# Varying a minibinder against a Dyella cupin

The target is a cupin from Dyella, or possibly one domain of it.

Target sequence: MHRCAKALPALFALIAAAPAAHAAESTTLLKTTRSWDGTPYPAYPSGQPQITVLRIVIPPHSTLAWHHHPVINAAYVLKGALTVEKRAEGPGSSCSLAEGEVLPELVGQVHRGYTGEQGTTLIVFYAGAGGEDITVPDVLPERSPPTNPAPPCRTLPRQD

Starting binder: DDDDLVIVVIVTVPGGMLPIAVPVEDLKPDKSKTFEMELNDIKVTLTVKANGATVKPDDDSFEVKLDDSDEATVDKEHNGKTVRVTVRRVKRE

Modelled complex:
Amino acid sequence: MHRCAKALPALFALIAAAPAAHAAESTTLLKTTRSWDGTPYPAYPSGQPQITVLRIVIPPHSTLAWHHHPVINAAYVLKGALTVEKRAEGPGSSCSLAEGEVLPELVGQVHRGYTGEQGTTLIVFYAGAGGEDITVPDVLPERSPPTNPAPPCRTLPRQD
Amino acid sequence: DDDDLVIVVIVTVPGGMLPIAVPVEDLKPDKSKTFEMELNDIKVTLTVKANGATVKPDDDSFEVKLDDSDEATVDKEHNGKTVRVTVRRVKRE
Repeated sequence: MHRCAKALPALFALIAAAPAAHAAESTTLLKTTRSWDGTPYPAYPSGQPQITVLRIVIPPHSTLAWHHHPVINAAYVLKGALTVEKRAEGPGSSCSLAEGEVLPELVGQVHRGYTGEQGTTLIVFYAGAGGEDITVPDVLPERSPPTNPAPPCRTLPRQD
Repeated sequence: DDDDLVIVVIVTVPGGMLPIAVPVEDLKPDKSKTFEMELNDIKVTLTVKANGATVKPDDDSFEVKLDDSDEATVDKEHNGKTVRVTVRRVKRE
């Protein structure tokens, strides 16, 4: 009168923790015909295209000087955060970006970037033509950045 | 007088430019502010003072001094590329 032990099938399925499968994916970070302030982009330049990609590191509590870009450009925030400000005052004259966001930067308009408690690392793509400057400094009076938080750039009025 | 001033430094390399603004009040007394940047494969260490800047492209070094002028520019050849640094003293608005 001894019960045979039920053979529990030791079916521990090897849930092979497959190494996390690397599925291909695509996410649109930016698609626009306008810079962040709603201004339409100019036409692509004629002549020999010249692409420039910069990595720019800006420490915390830093302010770039006033400048403009003659060419279409976009900036990816690789690390940290950035606030951009155009010199022309008014509603929507500044906005902020977090890590992983893309800035459709102004073309031909005077602007700057500045940082708060975080610095930033930017990857900036410029779509120019050979021999053109990609950044032109502007000799203008300086001012302290606004103290009020700028709205996220993604919340500025809808375009396209 | 000096508390209303800003030091603007413009670092230019082939294919890249970065302008920096530093209020003089952050540079007093005898203080400096250091920036590290990488522009088109050139590492630049920039040290800003109220009277100029020290510029170190990779392992090189040169100075841009403001004398009686509100602007100075130095061009330095670095590995066959020109590194241009302009320093301006501008008023705060």

All structures and binding effects described here are predicted by computation, not measured in experiments.

## p.Ala21Gly + p.Glu36Ala

What happens when side chains shrink in the binder's first and second strands?

The variant ranks far lower than the starting design and is dropped. Binder Ala21 originally makes a backbone hydrogen bond with target Thr63 and rests against target Ala65, while binder Glu36 only grazes target Val57. The variant has no reliable bound model. Glycine's flexibility could loosen the strand pairing, but either replacement may be responsible.

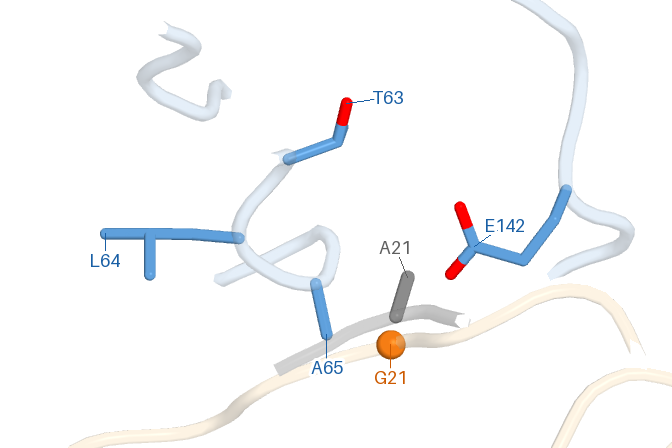
Binder p.Ala21Gly near target Thr63, Leu64, Ala65 and Glu142, with the old side chain gray, the new one orange and target residues blue. In every panel, a dashed line is a polar contact in that particular model; the text counts only contacts that most of the models share.

## p.Gly16Arg + p.Met17Gln

How does the first strand respond to two polar replacements?

Predicted binding is far weaker, so the starting design remains the current lead. Binder Gly16 skims target Ile134, and binder Met17 lies against target Thr135, Val136 and Pro137. No dependable pose emerges for the variant. Glutamine may suit this largely nonpolar patch poorly, or arginine may crowd a place where glycine fits.

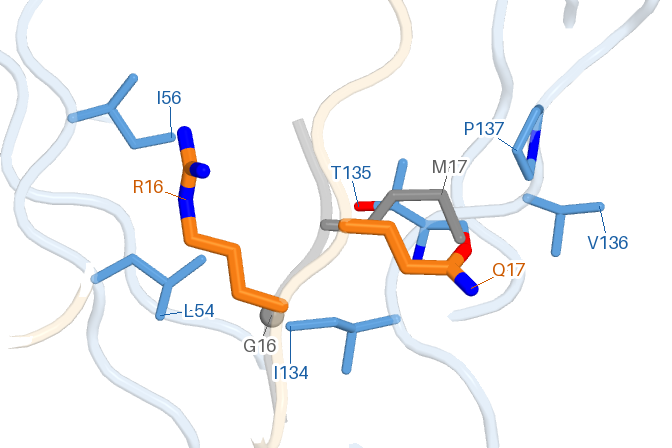
Binder p.Gly16Arg + p.Met17Gln near target Ile134, Thr135, Val136 and Pro137.

## p.Pro19Arg + p.Glu36Leu

What follows from adding a charge to the first strand and removing one from the second?

This variant also ranks far lower and is discarded. Binder Pro19 has a backbone hydrogen bond with target Ala65 and sits against target His67, whereas binder Glu36 has little contact. The variant cannot be placed with confidence. A long, charged arginine may fit poorly in proline's compact site, though Leu36 could contribute.

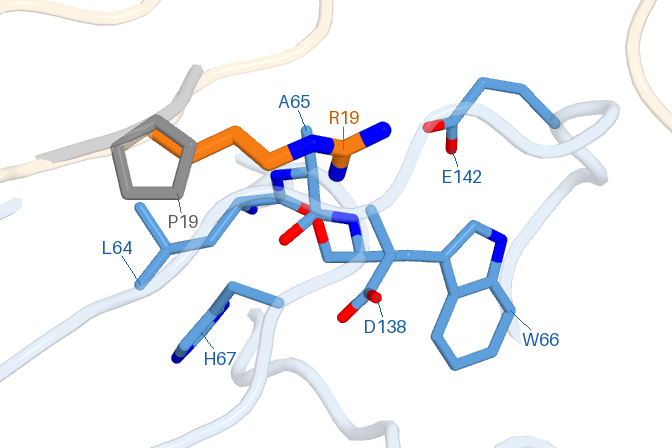
Binder p.Pro19Arg overlaid on the starting pose, near target Leu64, Ala65, Trp66 and His67.

## p.Thr12Lys + p.Lys43Leu

What if the first strand gains a lysine and the third loses one?

The variant is predicted to bind far more tightly and becomes the current lead. Neither position contacts the target consistently, before or after. New packing appears elsewhere: binder Pro19 with target Thr135, binder Ala21 with target Glu142, and binder Phe35 with target Ile58. Leucine favors strands and might steady the binder's fold, but the effect appears indirect and cannot be assigned to either replacement.

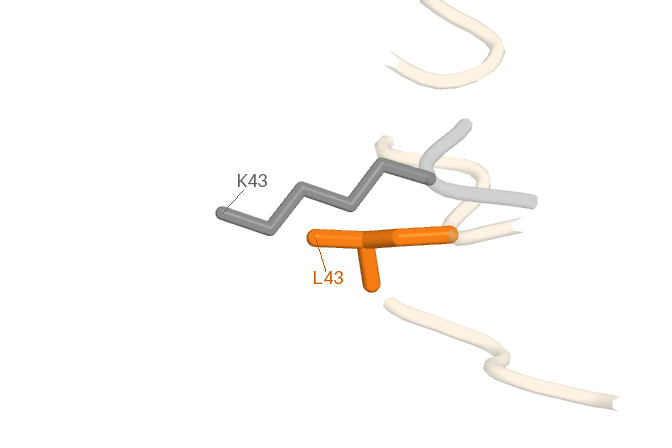
Binder p.Lys43Leu, with no target residue close enough to be drawn.

## p.Glu36Tyr + p.Glu38Ile

How does the second strand fare with two glutamates exchanged for bulky, uncharged residues?

It ranks far lower, and the current lead stands. In that lead, binder Glu36 and Glu38 pack and form backbone hydrogen bonds with target Val57 and Arg55, respectively, and Glu38 also makes a salt bridge to that arginine. The variant yields no trustworthy pose. Removing both acids beside a positive target residue may be costly, although the new shapes could also matter.

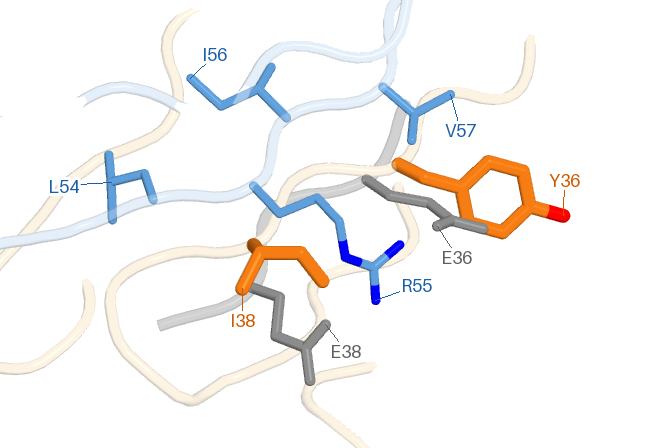
Binder p.Glu36Tyr + p.Glu38Ile overlaid on the current lead's pose, near target Leu54, Arg55, Ile56 and Val57.

## p.Ile20Val + p.Leu39Gly

What comes of trimming two hydrophobic strand residues?

The variant ranks higher and takes over as the current lead, retaining Lys12 and Leu43. Binder Val20, like the isoleucine, only brushes target Thr63, Leu64 and Ala65. Binder Gly39 gives up leucine's packing on target Leu54, which binder Met37 now contacts. Binder Lys12 gains a salt bridge to target Asp133, and binder Met17 packs against target Val136.

Meanwhile, binder Leu18 leaves target Ile56 and Leu64, and binder Pro19 leaves target Thr135. The smaller side chains may let the strands settle differently, though their separate contributions are unknown.

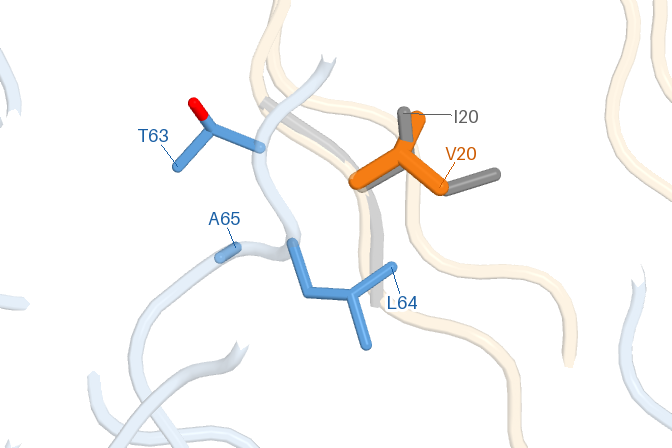
Binder p.Ile20Val beside target Thr63, Leu64 and Ala65.

## p.Glu38Thr + p.Arg92Leu

Do the charges at binder positions 38 and 92 matter?

The ranking is about the same, and the current lead is kept. Binder Thr38 loses the salt bridge and packing with target Arg55 but retains the backbone hydrogen bond. In the binder's tail, Leu92 preserves arginine's contact with target Arg143 and adds target Glu142. The salt bridge from position 38 appears dispensable here.

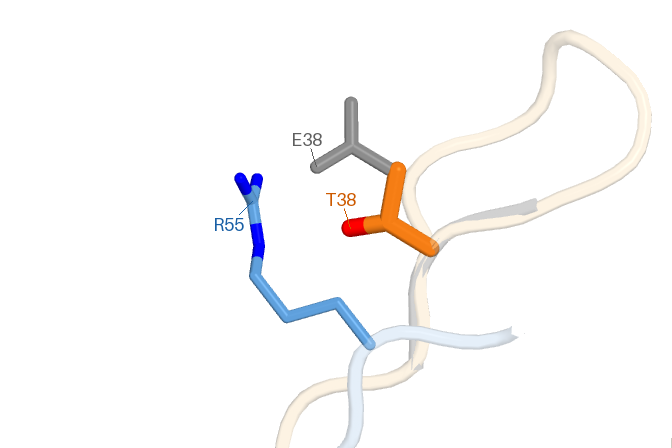
Binder p.Glu38Thr beside target Arg55.

## p.Val6Ile + p.Ile10Leu

What do two conservative replacements in the first strand do?

Predicted binding hardly changes, and neither is adopted. Binder Ile6 still lies against target Glu142, and binder Leu10 against target Pro137, as expected of similar aliphatic side chains. Elsewhere, binder Glu93 gains a salt bridge to target Arg87, while binder Lys12 loses its bridge to target Asp133.

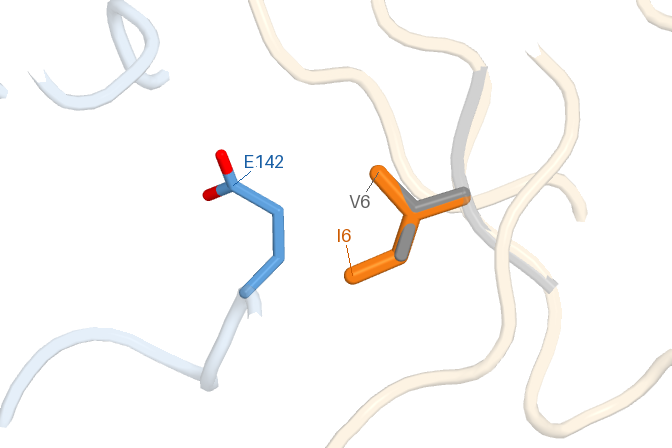
Binder p.Val6Ile beside target Glu142.

## p.Lys12Asn + p.Glu36Lys

What is the effect of neutralizing binder position 12 and reversing the charge at 36?

The variant ranks level with the current lead, which stays. The salt bridges from binder Lys12 to target Asp133 and from binder Glu36 to target Arg55 both disappear. Binder Lys36 keeps the backbone hydrogen bond and packing with target Val57, and binder Glu93 gains a bridge to target Arg87. Strand pairing may matter more than charge at position 36.

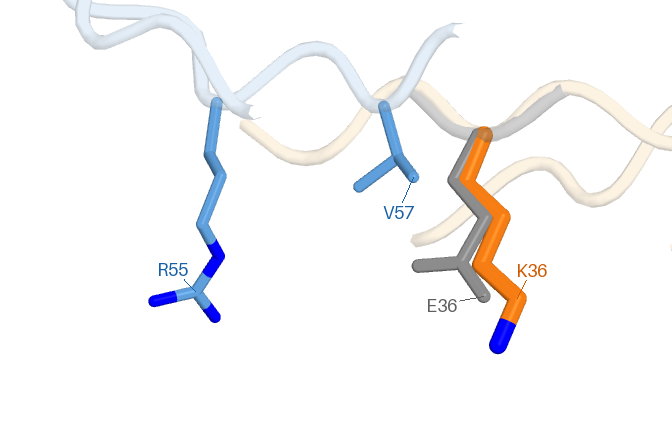
Binder p.Glu36Lys beside target Arg55 and Val57.

## p.Lys12Thr + p.Asn40Asp

What happens when threonine returns to position 12 and a binder loop gains an acid?

There is no appreciable change in rank, so the current lead holds. Binder Thr12 lacks the bridge to target Asp133, and binder Asp40 loses asparagine's faint contact with target Thr52. Since Lys12 again seems optional, Leu43 may explain more of their earlier joint gain, although it is never tested alone.

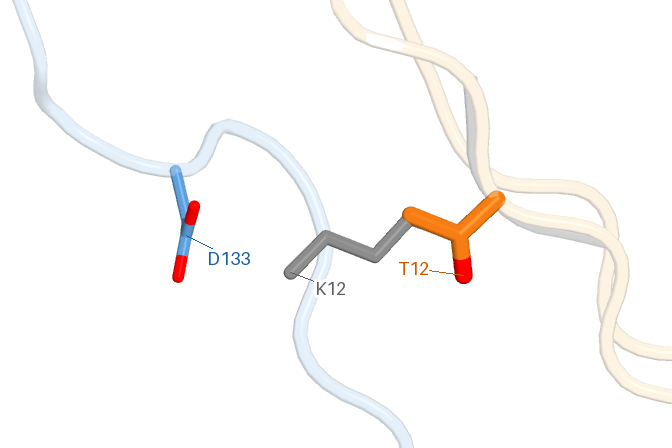
Binder p.Lys12Thr near target Asp133.

## p.Pro19Ile + p.Gly39Lys

How do larger side chains fare at binder strand positions 19 and 39?

The variant is predicted to bind far more weakly and is set aside. Binder Ile19 keeps proline's contacts with target Ala65 and His67 and extends to target Thr135 and Pro137. Binder Lys39 packs against target Thr52 and Leu54, while binder Met17 loses target Val136 and binder Lys33 loses target Pro59. These contacts do not readily explain so large a drop, and added packing is no guarantee of improvement.

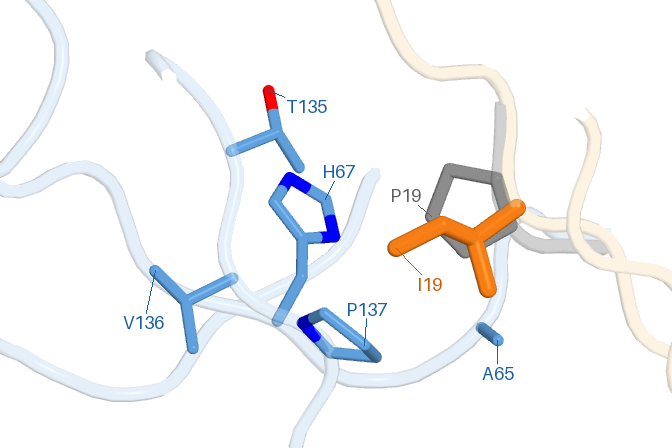
Binder p.Pro19Ile near target Ala65, His67, Thr135, Val136 and Pro137.

## p.Ile10Thr + p.Phe35Trp

What about a polar residue in the first strand and a larger ring in the second?

The variant ranks about even, leaving the current lead in place. Binder Thr10 still meets target Pro137. Binder Trp35 covers target Ile58, Pro59 and Ser62, as phenylalanine does, and also reaches target Thr63 and Leu64. Binder Lys33 loses its hydrogen bond to the backbone of target Pro60. The site seems to accommodate either aromatic ring.

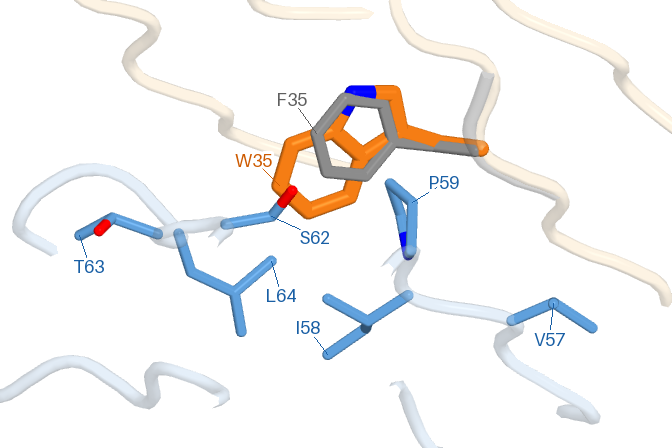
Binder p.Phe35Trp near target Ile58, Pro59, Ser62, Thr63 and Leu64.

## p.Phe35Ala + p.Arg92Asp

What if that ring is removed and the binder's tail becomes more acidic?

Predicted binding is weaker, and the variant is not kept. Binder Ala35 loses the ring's packing and only grazes target Val57 and Pro59, while binder Lys33 loses its hydrogen bond to target Ser62. Binder Asp92 adds hydrogen bonds with target Arg143 and Ser144. The missing aromatic surface is the likelier cause, though the pair does not isolate it.

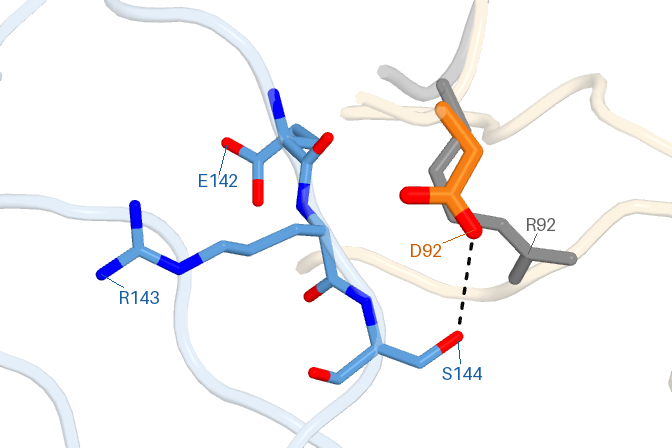
Binder p.Arg92Asp near target Glu142, Arg143 and Ser144.

## p.Pro19Val + p.Glu38Phe

How do valine in the first strand and phenylalanine in the second compare with the current lead?

They rank about the same and are not carried forward. Binder Val19 reproduces proline's contacts with target Ala65 and His67, so a compact nonpolar residue seems sufficient. Binder Phe38 keeps the packing and backbone hydrogen bond with target Arg55. Both binder positions 36 and 38 lose their salt bridges to that arginine, so lost bridges alone are unlikely to explain the result for p.Glu36Tyr + p.Glu38Ile.

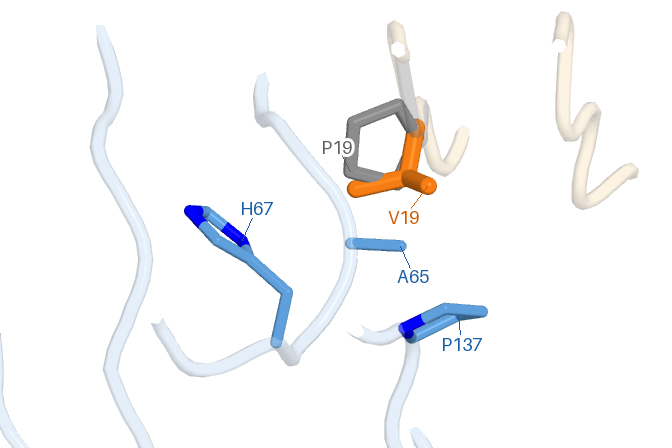
Binder p.Pro19Val near target Ala65, His67 and Pro137.

## p.Asn79Asp + p.Glu93Gln

Does moving an acid from the binder's last residue to another loop make a difference?

Predicted binding is essentially unchanged, as is the current lead. Binder position 79 has no lasting target contact in either form. Binder Gln93 loses the packing on target Pro141 but keeps the backbone hydrogen bond with target Glu142, which needs no side-chain charge.

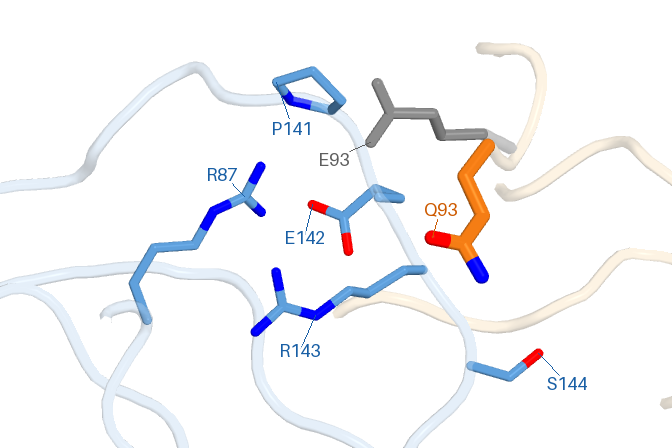
Binder p.Glu93Gln near target Arg87, Pro141, Glu142 and Arg143.

## p.Glu38Asp + p.Arg88Gln

What results from a shorter acid in the second strand and a neutral residue in the seventh?

The ranking barely moves, and the current lead remains. Binder Asp38 maintains all of glutamate's interactions with target Arg55, suggesting that either length can reach. Binder Gln88 loses only a marginal contact with target Val139. Elsewhere, binder Glu93 gains a bridge to target Arg87, and binder Pro19 stops packing on target Ala65.

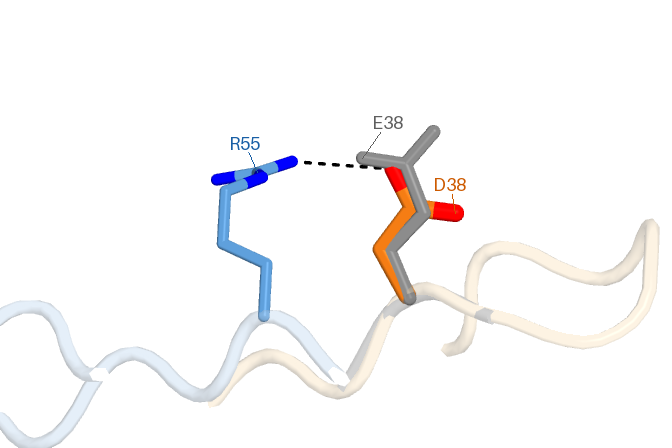
Binder p.Glu38Asp beside target Arg55.

## p.Thr34Ser + p.Glu93Asn

How do smaller polar residues behave in the second strand and the tail?

The variant ranks alongside the current lead without displacing it. Binder Ser34, like threonine, scarcely meets target Pro59. Binder Asn93 loses target Pro141 but retains the backbone bond with target Glu142, against which binder Arg92 now packs. Neither original side chain appears essential.

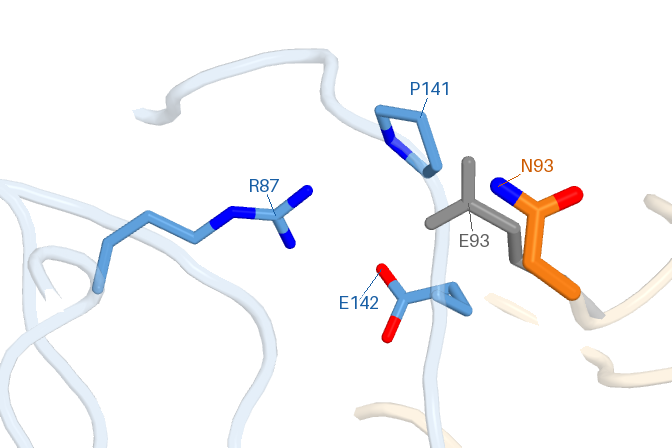
Binder p.Glu93Asn near target Arg87, Pro141 and Glu142.

## p.Arg92His + p.Glu93Asp

What happens when both of the binder's end residues are shortened?

Predicted binding stays much the same, and the current lead is retained. Binder His92 still rests against target Arg143. Binder Asp93 loses target Pro141 while keeping the backbone bond with target Glu142, again suggesting that the main chain matters more here.

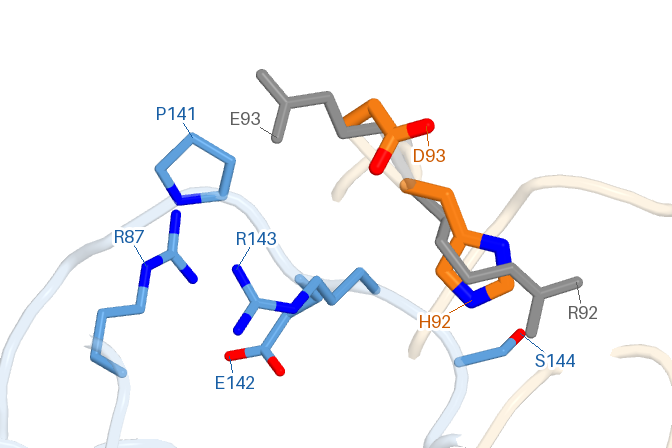
Binder p.Arg92His + p.Glu93Asp near target Arg87, Pro141, Glu142, Arg143 and Ser144.

## The resulting design

The best design overall carries p.Thr12Lys + p.Ile20Val + p.Leu39Gly + p.Lys43Leu. It ranks far higher than the start, and its interface is predicted with confidence.

Final binder: DDDDLVIVVIVKVPGGMLPVAVPVEDLKPDKSKTFEMEGNDILVTLTVKANGATVKPDDDSFEVKLDDSDEATVDKEHNGKTVRVTVRRVKRE

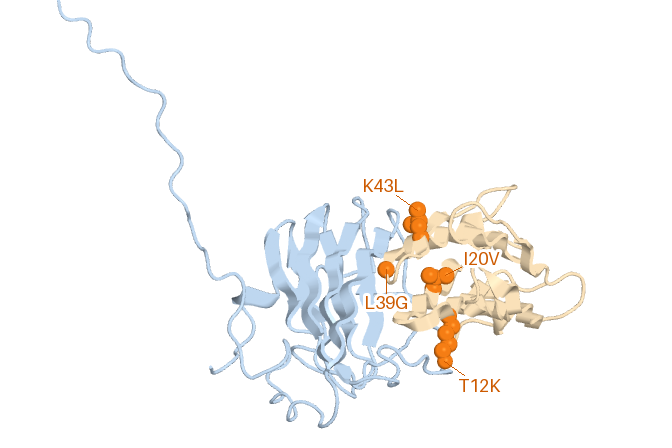
The whole final complex, with the target pale blue, the binder pale orange and side chains that differ from the start as orange spheres.

## What this target wants from a binder

The predictions favor two binder strands anchored by backbone hydrogen bonds. Binder positions 19 and 21 pair with target Ala65 and Thr63, and binder positions 36 and 38 with target Val57 and Arg55. Binder Lys33 adds hydrogen bonds to the target loop from Pro60 to Ser62, and binder position 93 holds target Glu142 through its backbone.

Around these anchors, the favored binder has proline or valine at 19, alanine at 21 and an aromatic ring at 35 against target Ile58 and Pro59. Binder Met17 covers target Thr135 to Pro137, and binder Met37 covers target Leu54. Val20 with Gly39, and Leu43 introduced with Lys12, are worth keeping in the binder, though the evidence comes only from pairs. Individual salt bridges appear optional, and binder positions 12, 38, 92 and 93 accept varied side chains.

The predictions argue against removing the binder's ring at 35, or introducing Gly21, Arg16 with Gln17, Arg19, or Ile19 with Lys39. Every variant with alanine, leucine or tyrosine at binder position 36 also ranks far lower, whereas lysine is tolerated. Because each of these losses involves two replacements, the cautions apply most firmly to the combinations tried.